Substitutions in a minibinder against salmonid interleukin-21

An arginine of interleukin-21 from Salmoninae stands out at this binding site: in the starting model, it pairs with an aspartate of the 68-residue minibinder while also lying against a phenylalanine and an isoleucine. Every structure here, and every gain, loss or lack of effect, is a computational estimate rather than a measurement.

Target sequence: MKLLVCYLLAITCVLVDADKGERILKLTEVIKELKALNRTVTHNSVMSNAPSMDTEECCSQSALKCFRAMVPHLKAKNKTLQRKVIKNLNNRMILGSLDSCSQEEREKTVCQGCDSYPKDSQKCVQQLESLLQKAISRLA

Starting binder sequence: DPLVEFILSFLSEEQRAKFRELAAKVDEEMKKEEKEDEEFDDDPNNKRSIERQRIAALLLILSLILLN

Folding the sequences together gives this model.
């Protein structure tokens, strides 16, 4: 009985580790695409103090939804890469990697509205990259 | 999943009833999360990830039942 339970728990851990690995690989792919996209952004990036936000962990999915709405409007030279980023931001694996709070905690947390995020293209991409890097850190 | 079915064959009817109850709650919770997504791609990797998570939850349920 105890040996069987240990075996089942070990298999459970292996499955969880494989899922984490797959999520990290997908996040890394999107971050690489964001870095490449940022190099092709043509918008004049006005100096900005610091990001206007430290996205709370419970607000990560709300922040992603805001960035998803902003990315199609970026002025980037590489439209093919931009479309790939848009597709990946709609990927459930990315959204699920930002699910770090219970529904009760999310309901109690007041999240920033989309208007509080920077409007310039380079800052937007940098903040989205930062959001995904934090997600990788929580998985690792 | 063959492993889950194999383990279930050794359980009492009371234990299997408990497993079915908890597994139904897991399935309901996973469906609720899918409905909350407004958009997602039909990506085979996502389906594989969801099935992996479901199997892991079922194995955890079996482990808890066997400990009691």
């Amino acid at each position: 009985m105890k040996l069987l339970v240990c075996y089942l728990l070990a298999i459970t851990c292996v499955l969880v580790d494989a899922d984490k690995g797959e999520r990290i690989l997908k996040l890394t792919e999107v971050i690489k695409e964001l870095k490449a996209l940022n190099r092709t952004v043509t918008h004049n990036s006005v100096m900005s103090n610091a990001p206007s936000m430290d996205t709370e962990e419970c607000c990560s999915q709300s922040a992603l939804k805001c960035f998803r709405a902003m990315v199609p409007h970026l002025k980037a030279k590489n439209k093919t890469l931009q479309r790939k980023v848009i597709k990946n931001l709609n990927n459930r694996m990315i959204l699920g990697s930002l699910d770090s709070c219970s529904q009760e905690e999310r309901e109690k947390t007041v999240c920033q509205g989309c208007d509080s995020y920077p409007k310039d293209s380079q800052k937007c991409v940098q903040q989205l990259e930062s959001l995904l890097q934090k997600a990788i850190s929580r998985l690792a | 999943d063959p492993l889950v079915e194999f383990i279930l064959s050794f359980l009492s009817e009371e234990q299997r009833a408990k497993f079915r109850e908890l597994a139904a709650k897991v399935d309901e919770e996973m469906k609720k999360e899918e409905k909350e997504d407004e958009e997602f791609d039909d990506d085979p990797n996502n389906k594989r990830s969801i099935e992996r998570q479901r199997i892991a939850a079922l194995l955890l349920i079996l482990s808890l039942i066997l400990l009691n």

That arginine is target R92, met by binder helix 2, the following loop and the beginning of helix 3. Helix 3 also passes the target's acidic D19 and E22 and runs along its largely nonpolar N-terminal helix. Each mutant is made from, and compared with, the parent sequence, meaning the best design so far.

The R52K mutant is predicted to bind far less tightly than the parent sequence. Binder R52, in helix 3, lies against target L15 and A18 and forms salt bridges with D19 and E22. With lysine, no reliable binding arrangement emerges. The charge is retained, which suggests that arginine's reach or its broad guanidinium group matters.

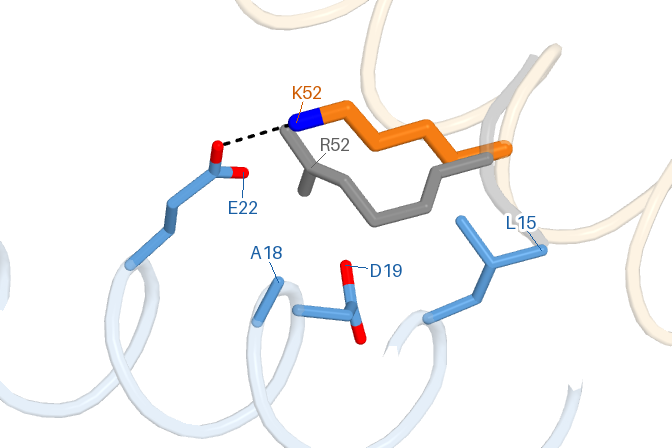
Binder R52K, with the old side chain in gray, the new one in orange and target L15, A18, D19 and E22 in blue. These views use one predicted model apiece and draw its polar contacts as dashes; the text follows the consensus of the predictions, so the two can differ.

Following N46M and R52K together, predicted binding is sharply reduced. Binder N46, early in helix 3, hydrogen bonds to target N91 and the backbone of M93, a role methionine cannot fill. The mutant has no dependable placement, but neither does R52K alone, so the effect of N46M is unknown.

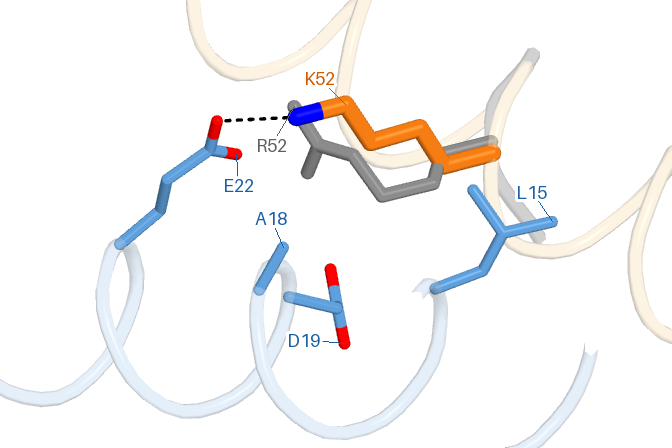
R52K in the double mutant, with target L15, A18, D19 and E22.

Carrying R48E, the modelled complex appears less stable than that of the parent sequence. Binder R48, in helix 3, forms a salt bridge with target E22. The mutant's position is uncertain, but glutamate would plausibly turn that attraction into repulsion.

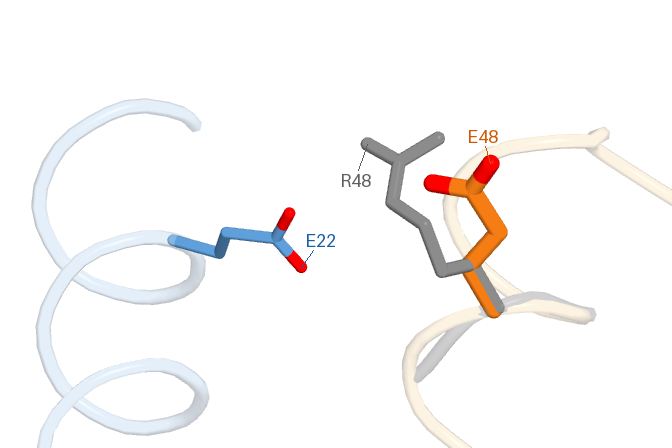
Binder R48E beside target E22.

The R52V mutant is expected to bind less tightly than the parent sequence. Valine is too short and nonpolar to bridge target D19 and E22, and no convincing bound structure results. The loss is smaller than with lysine, a difference the contacts do not explain.

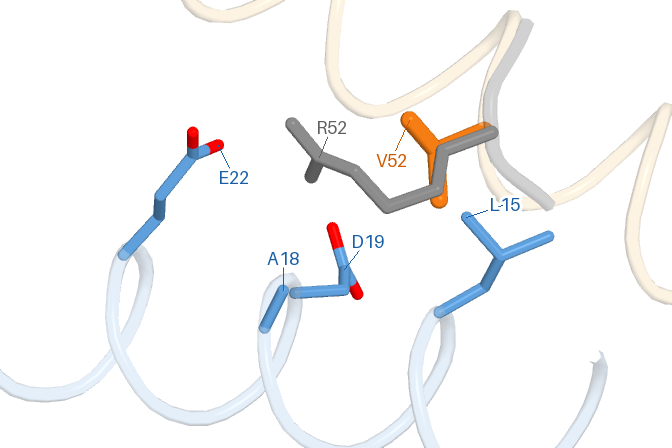
Binder R52V with target L15, A18, D19 and E22.

Following D37W, computed binding is enhanced. Binder D37, in helix 2, rests against target R92 and forms a salt bridge with it, whereas tryptophan lies against target Q61 and L95. Covering this patch with a large ring seems worth more than the exposed ion pair. D37W is carried forward.

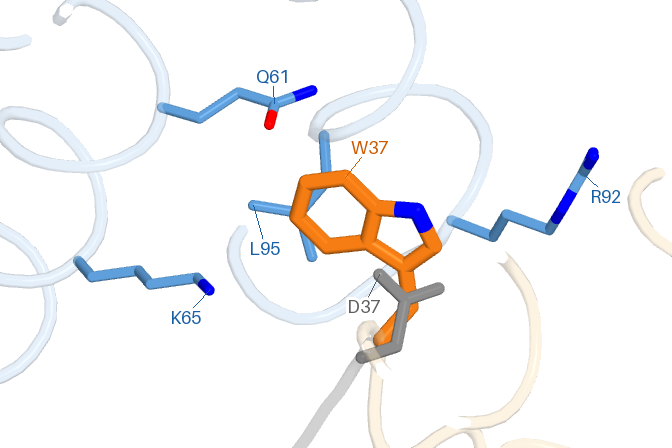
Binder D37W with target Q61, K65, R92 and L95.

Carrying W37Y, the modelled complex appears about as stable as that of the parent sequence. Tyrosine keeps the contact with target L95, hydrogen bonds to Q61 where tryptophan leaned on it, and also touches R92 and G96. Either aromatic ring seems to serve, and W37 stays.

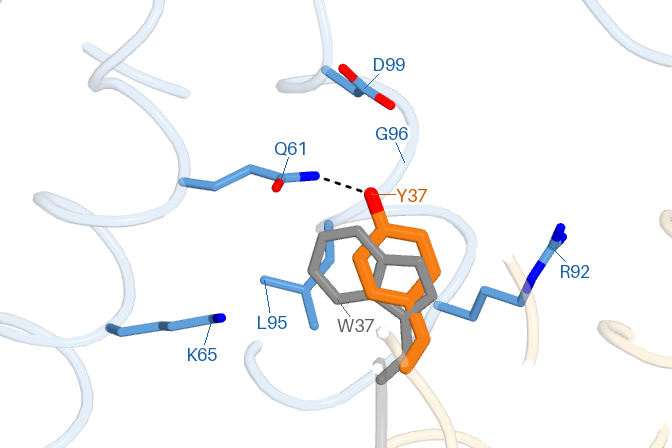
Binder W37Y with target Q61, R92, L95 and G96.

The R52K mutant, now made with W37 present, is predicted to bind far less tightly than the parent sequence. Arginine still touches target L15 and bridges D19 and E22, and lysine again leaves the binder without a settled position. The gain at position 37 evidently cannot compensate.

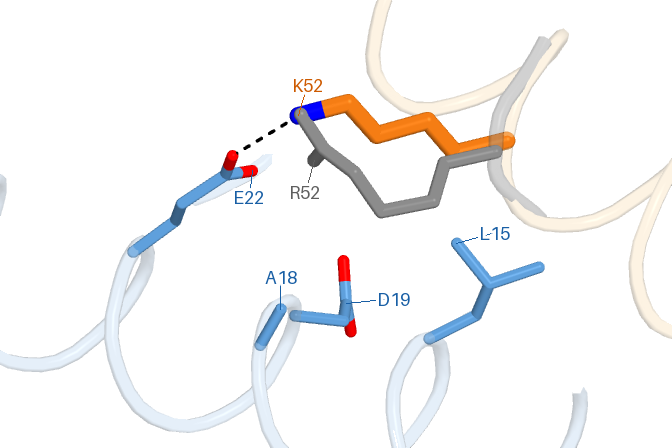
Binder R52K near target L15, A18, D19 and E22.

Following L67R, predicted binding is greatly reduced. Binder L67, at the far end of helix 3, makes a hydrophobic contact with target V5. The mutant cannot be placed reliably, perhaps because a charged side chain is costly against this nonpolar stretch.

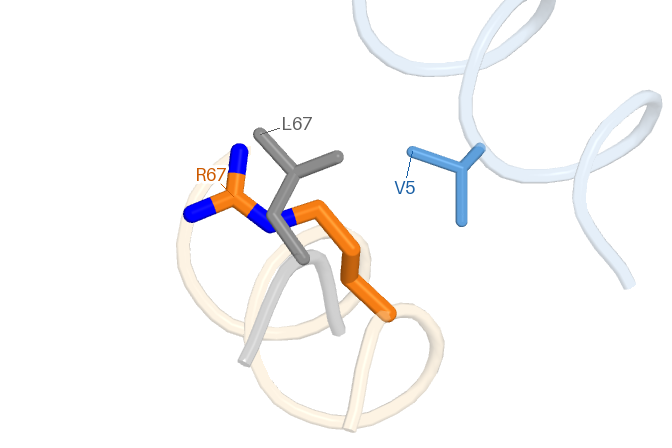
Binder L67R beside target V5.

Carrying D43Q and R52Q, the modelled complex appears far less stable than that of the parent sequence. Binder D43, in the loop, hydrogen bonds to target N91, while R52 supplies salt bridges to target D19 and E22 that neutral glutamine cannot form. The mutant's binding geometry is unresolved, and the loss cannot be divided between the substitutions.

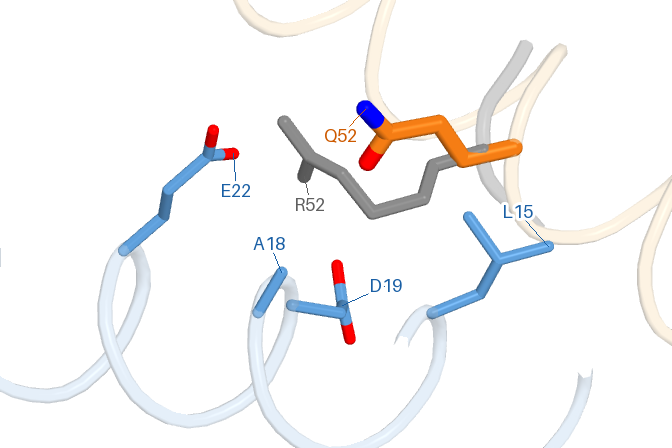
R52Q in the double mutant, with target L15, A18, D19 and E22.

The mutant combining R52K and L67Y is expected to bind far less tightly than the parent sequence. It alters both the arginine at target D19 and E22 and the leucine at target V5, and yields no trustworthy arrangement. Since R52K alone causes a large loss, this says little about tyrosine at position 67.

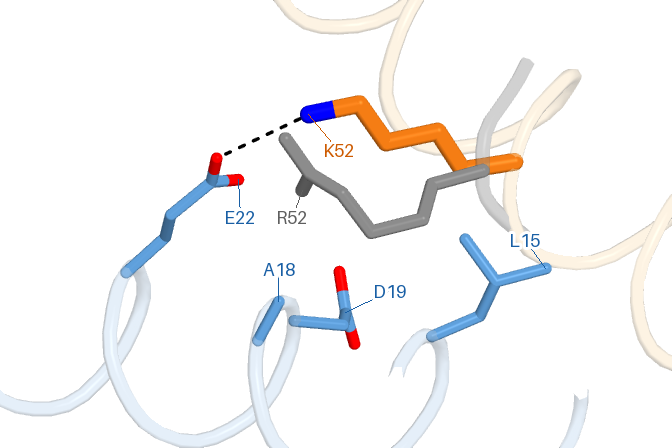
The R52K site of this mutant, with target L15, A18, D19 and E22.

Following I7F, computed binding is reduced. Binder I7, in helix 1, touches target L4 and L8, and phenylalanine keeps both and adds I11. Binder F10 and L59 gain contacts with target L4 and L8 respectively, while binder S63 loses target L9. The bulkier ring may shift how the helices meet, though the contacts give no clear reason for the loss.

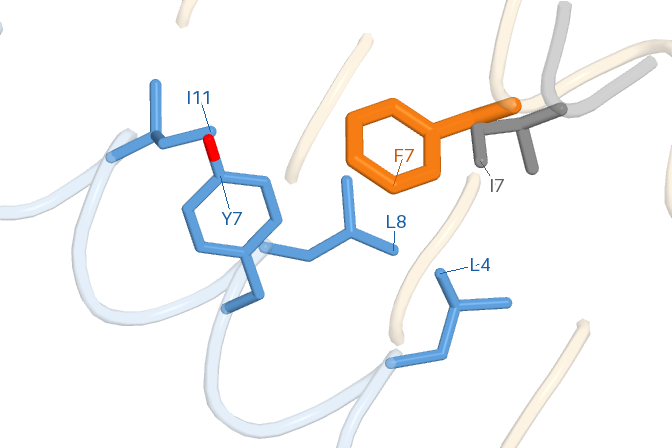
Binder I7F with target L4, Y7, L8 and I11.

Carrying D43I, the modelled complex appears far less stable than that of the parent sequence. Isoleucine cannot reproduce the hydrogen bond from binder D43 to target N91, and no well-defined complex results. With R52 intact this time, the result suggests that the loop aspartate matters in its own right, through polar contact or the shape of the loop.

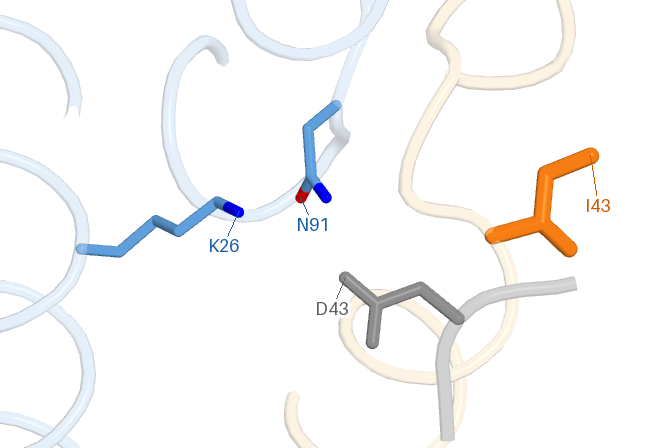
Binder D43I, overlaid on the parent's bound position, with target K26 and N91.

The mutant combining K25I and Q53K is predicted to bind less tightly than the parent sequence. Binder position 25, in helix 2, has no consistent target contact with either side chain. Binder Q53, in helix 3, only grazes target D19, R23 and R92, and lysine finds no lasting partner. Binder F40 gains target R68 and L95, but binder I50 loses target R92 and binder R52 loses its salt bridge to target D19. These indirect losses may explain the decline, which cannot be assigned to either substitution.

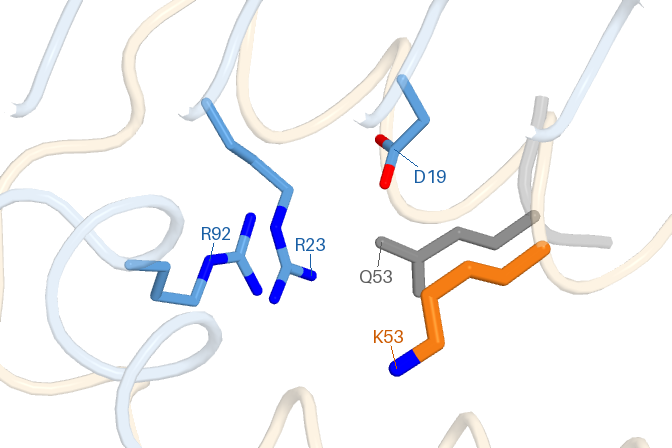
Q53K in the double mutant, with target D19, R23 and R92.

Following R52H, predicted binding is reduced. Histidine is shorter than arginine and mostly uncharged, so it is unlikely to span target D19 and E22, and the mutant's placement is uncertain. Like valine, it costs less than lysine but does not match arginine.

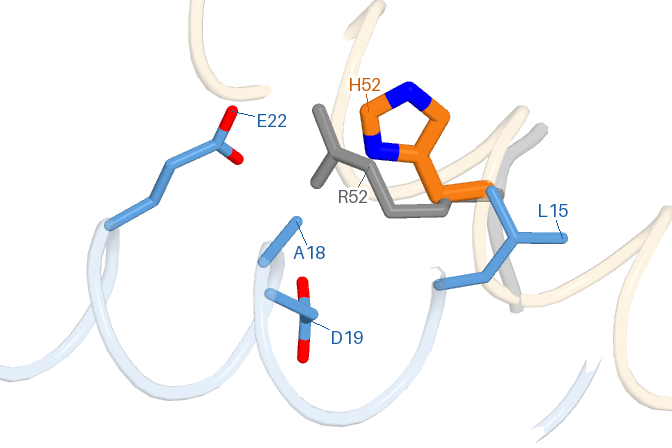
Binder R52H with target L15, A18, D19 and E22.

Carrying N45A, the modelled complex appears far more stable than that of the parent sequence. Binder N45, at the start of helix 3, only brushes target E22 and M93, whereas alanine settles against M93. Binder S49 also gains a hydrogen bond to target R23, and binder L60 meets target T12. A small, helix-favoring side chain may let the whole helix seat more closely. N45A is carried forward.

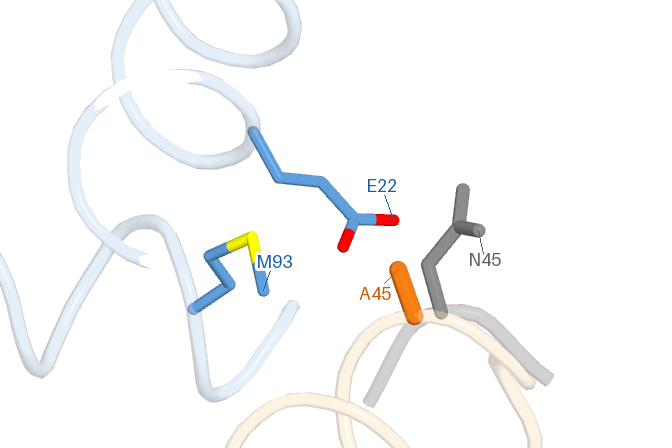
Binder N45A with target E22 and M93.

The mutant combining D41W and A56R is expected to bind more tightly than the parent sequence. In the binder loop, D41 only skims target R92, while W41 lies against K87 and N91 and its backbone hydrogen bonds to the backbone of N90 and R92. In helix 3, A56 touches target L15, and the longer arginine extends to T12 and V16 as well. Binder F40, D43 and L59 gain contacts with target L95, N91 and T12 respectively. Both sites seem better filled, but neither substitution is tested alone. Both are carried forward.

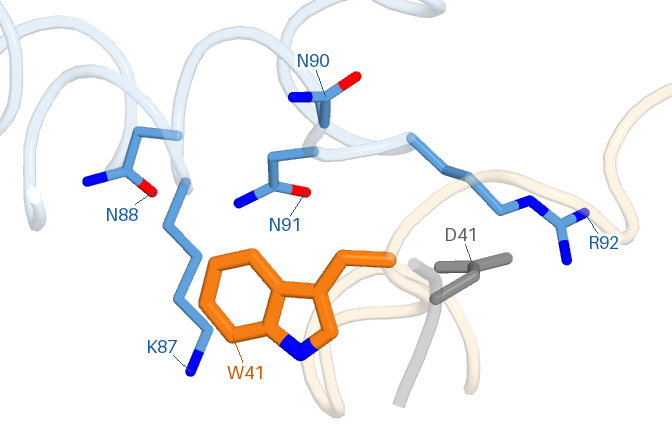
D41W in the double mutant, with target K87, N88, N90, N91 and R92.

Following W37N, computed binding is reduced. Binder W37 now rests on target R92 and L95, and asparagine keeps only R92. Binder R56 also loses target L15. Together with the aspartate and tyrosine results, this suggests that position 37 benefits from a ring large enough to reach L95.

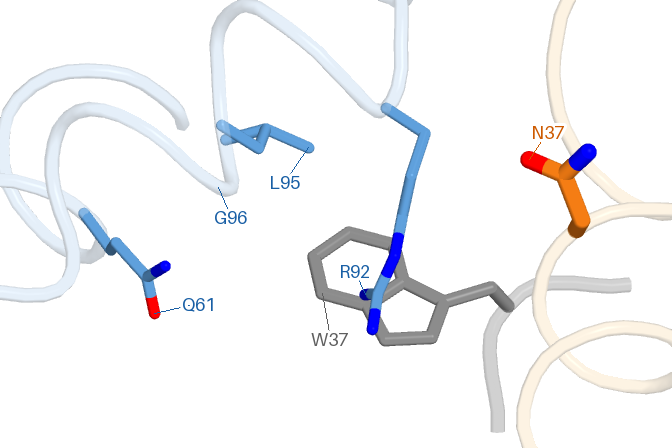
Binder W37N with target Q61, R92, L95 and G96.

Carrying N46D, the modelled complex appears less stable than that of the parent sequence. Binder N46 sits against target R92 and M93, and aspartate retains only R92. Binder W41 loses its backbone hydrogen bond to target N90, and both W41 and D43 lose close packing with target N91. Another negative charge beside an already acidic loop may disturb its fit.

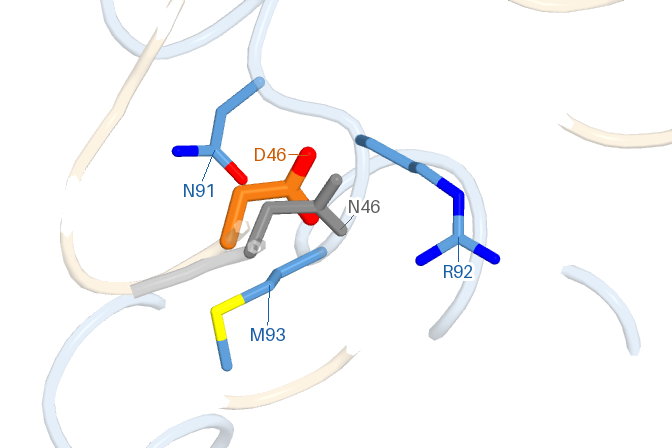
Binder N46D with target N91, R92 and M93.

The I7V mutant is predicted to bind about as tightly as the parent sequence. Valine preserves isoleucine's contact with target L8, while binder L3 comes to touch L8 too and binder A45 meets target E22. A slightly smaller aliphatic side chain seems tolerated, and I7 stays.

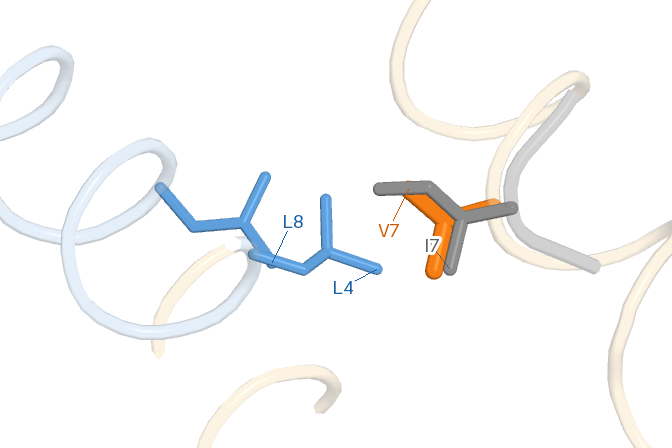
Binder I7V with target L4 and L8.

The best design overall carries D37W, D41W, N45A and A56R. Its interface is modelled with confidence, and it is predicted to bind far better than the starting design.

Final binder sequence: DPLVEFILSFLSEEQRAKFRELAAKVDEEMKKEEKEWEEFWDDPANKRSIERQRIRALLLILSLILLN

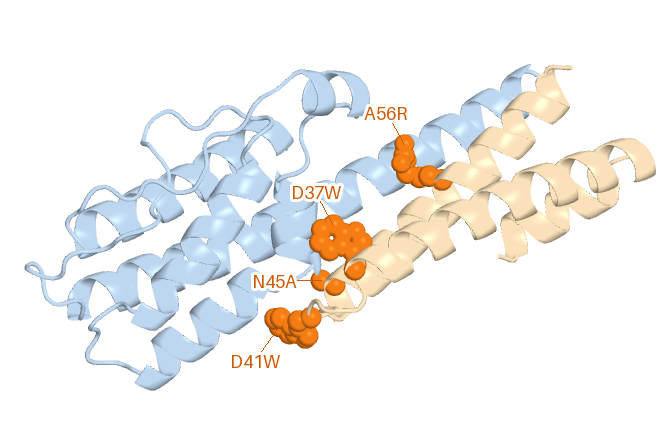
The whole final complex, with the target in pale blue, the binder in pale orange and side chains that differ from the start as orange spheres.

Against this target, the predictions favor arginine at binder position 52, facing target D19 and E22, supported by binder R48. Lysine, valine and histidine at 52 all fare worse, as does reversing the charge at 48. Around target N91 to L95, they favor a binder with tryptophan or tyrosine at 37, aspartate at 43, a small alanine at 45 and a neutral asparagine at 46. Short polar side chains at 37, isoleucine at 43 and aspartate at 46 are best avoided. Binder W41 and R56 are favored as a pair, while K25I with Q53K is disfavored. Along the target's nonpolar N-terminal stretch, the predictions favor modest aliphatic side chains on the binder: isoleucine or valine over phenylalanine at 7, and leucine over a charged arginine at 67.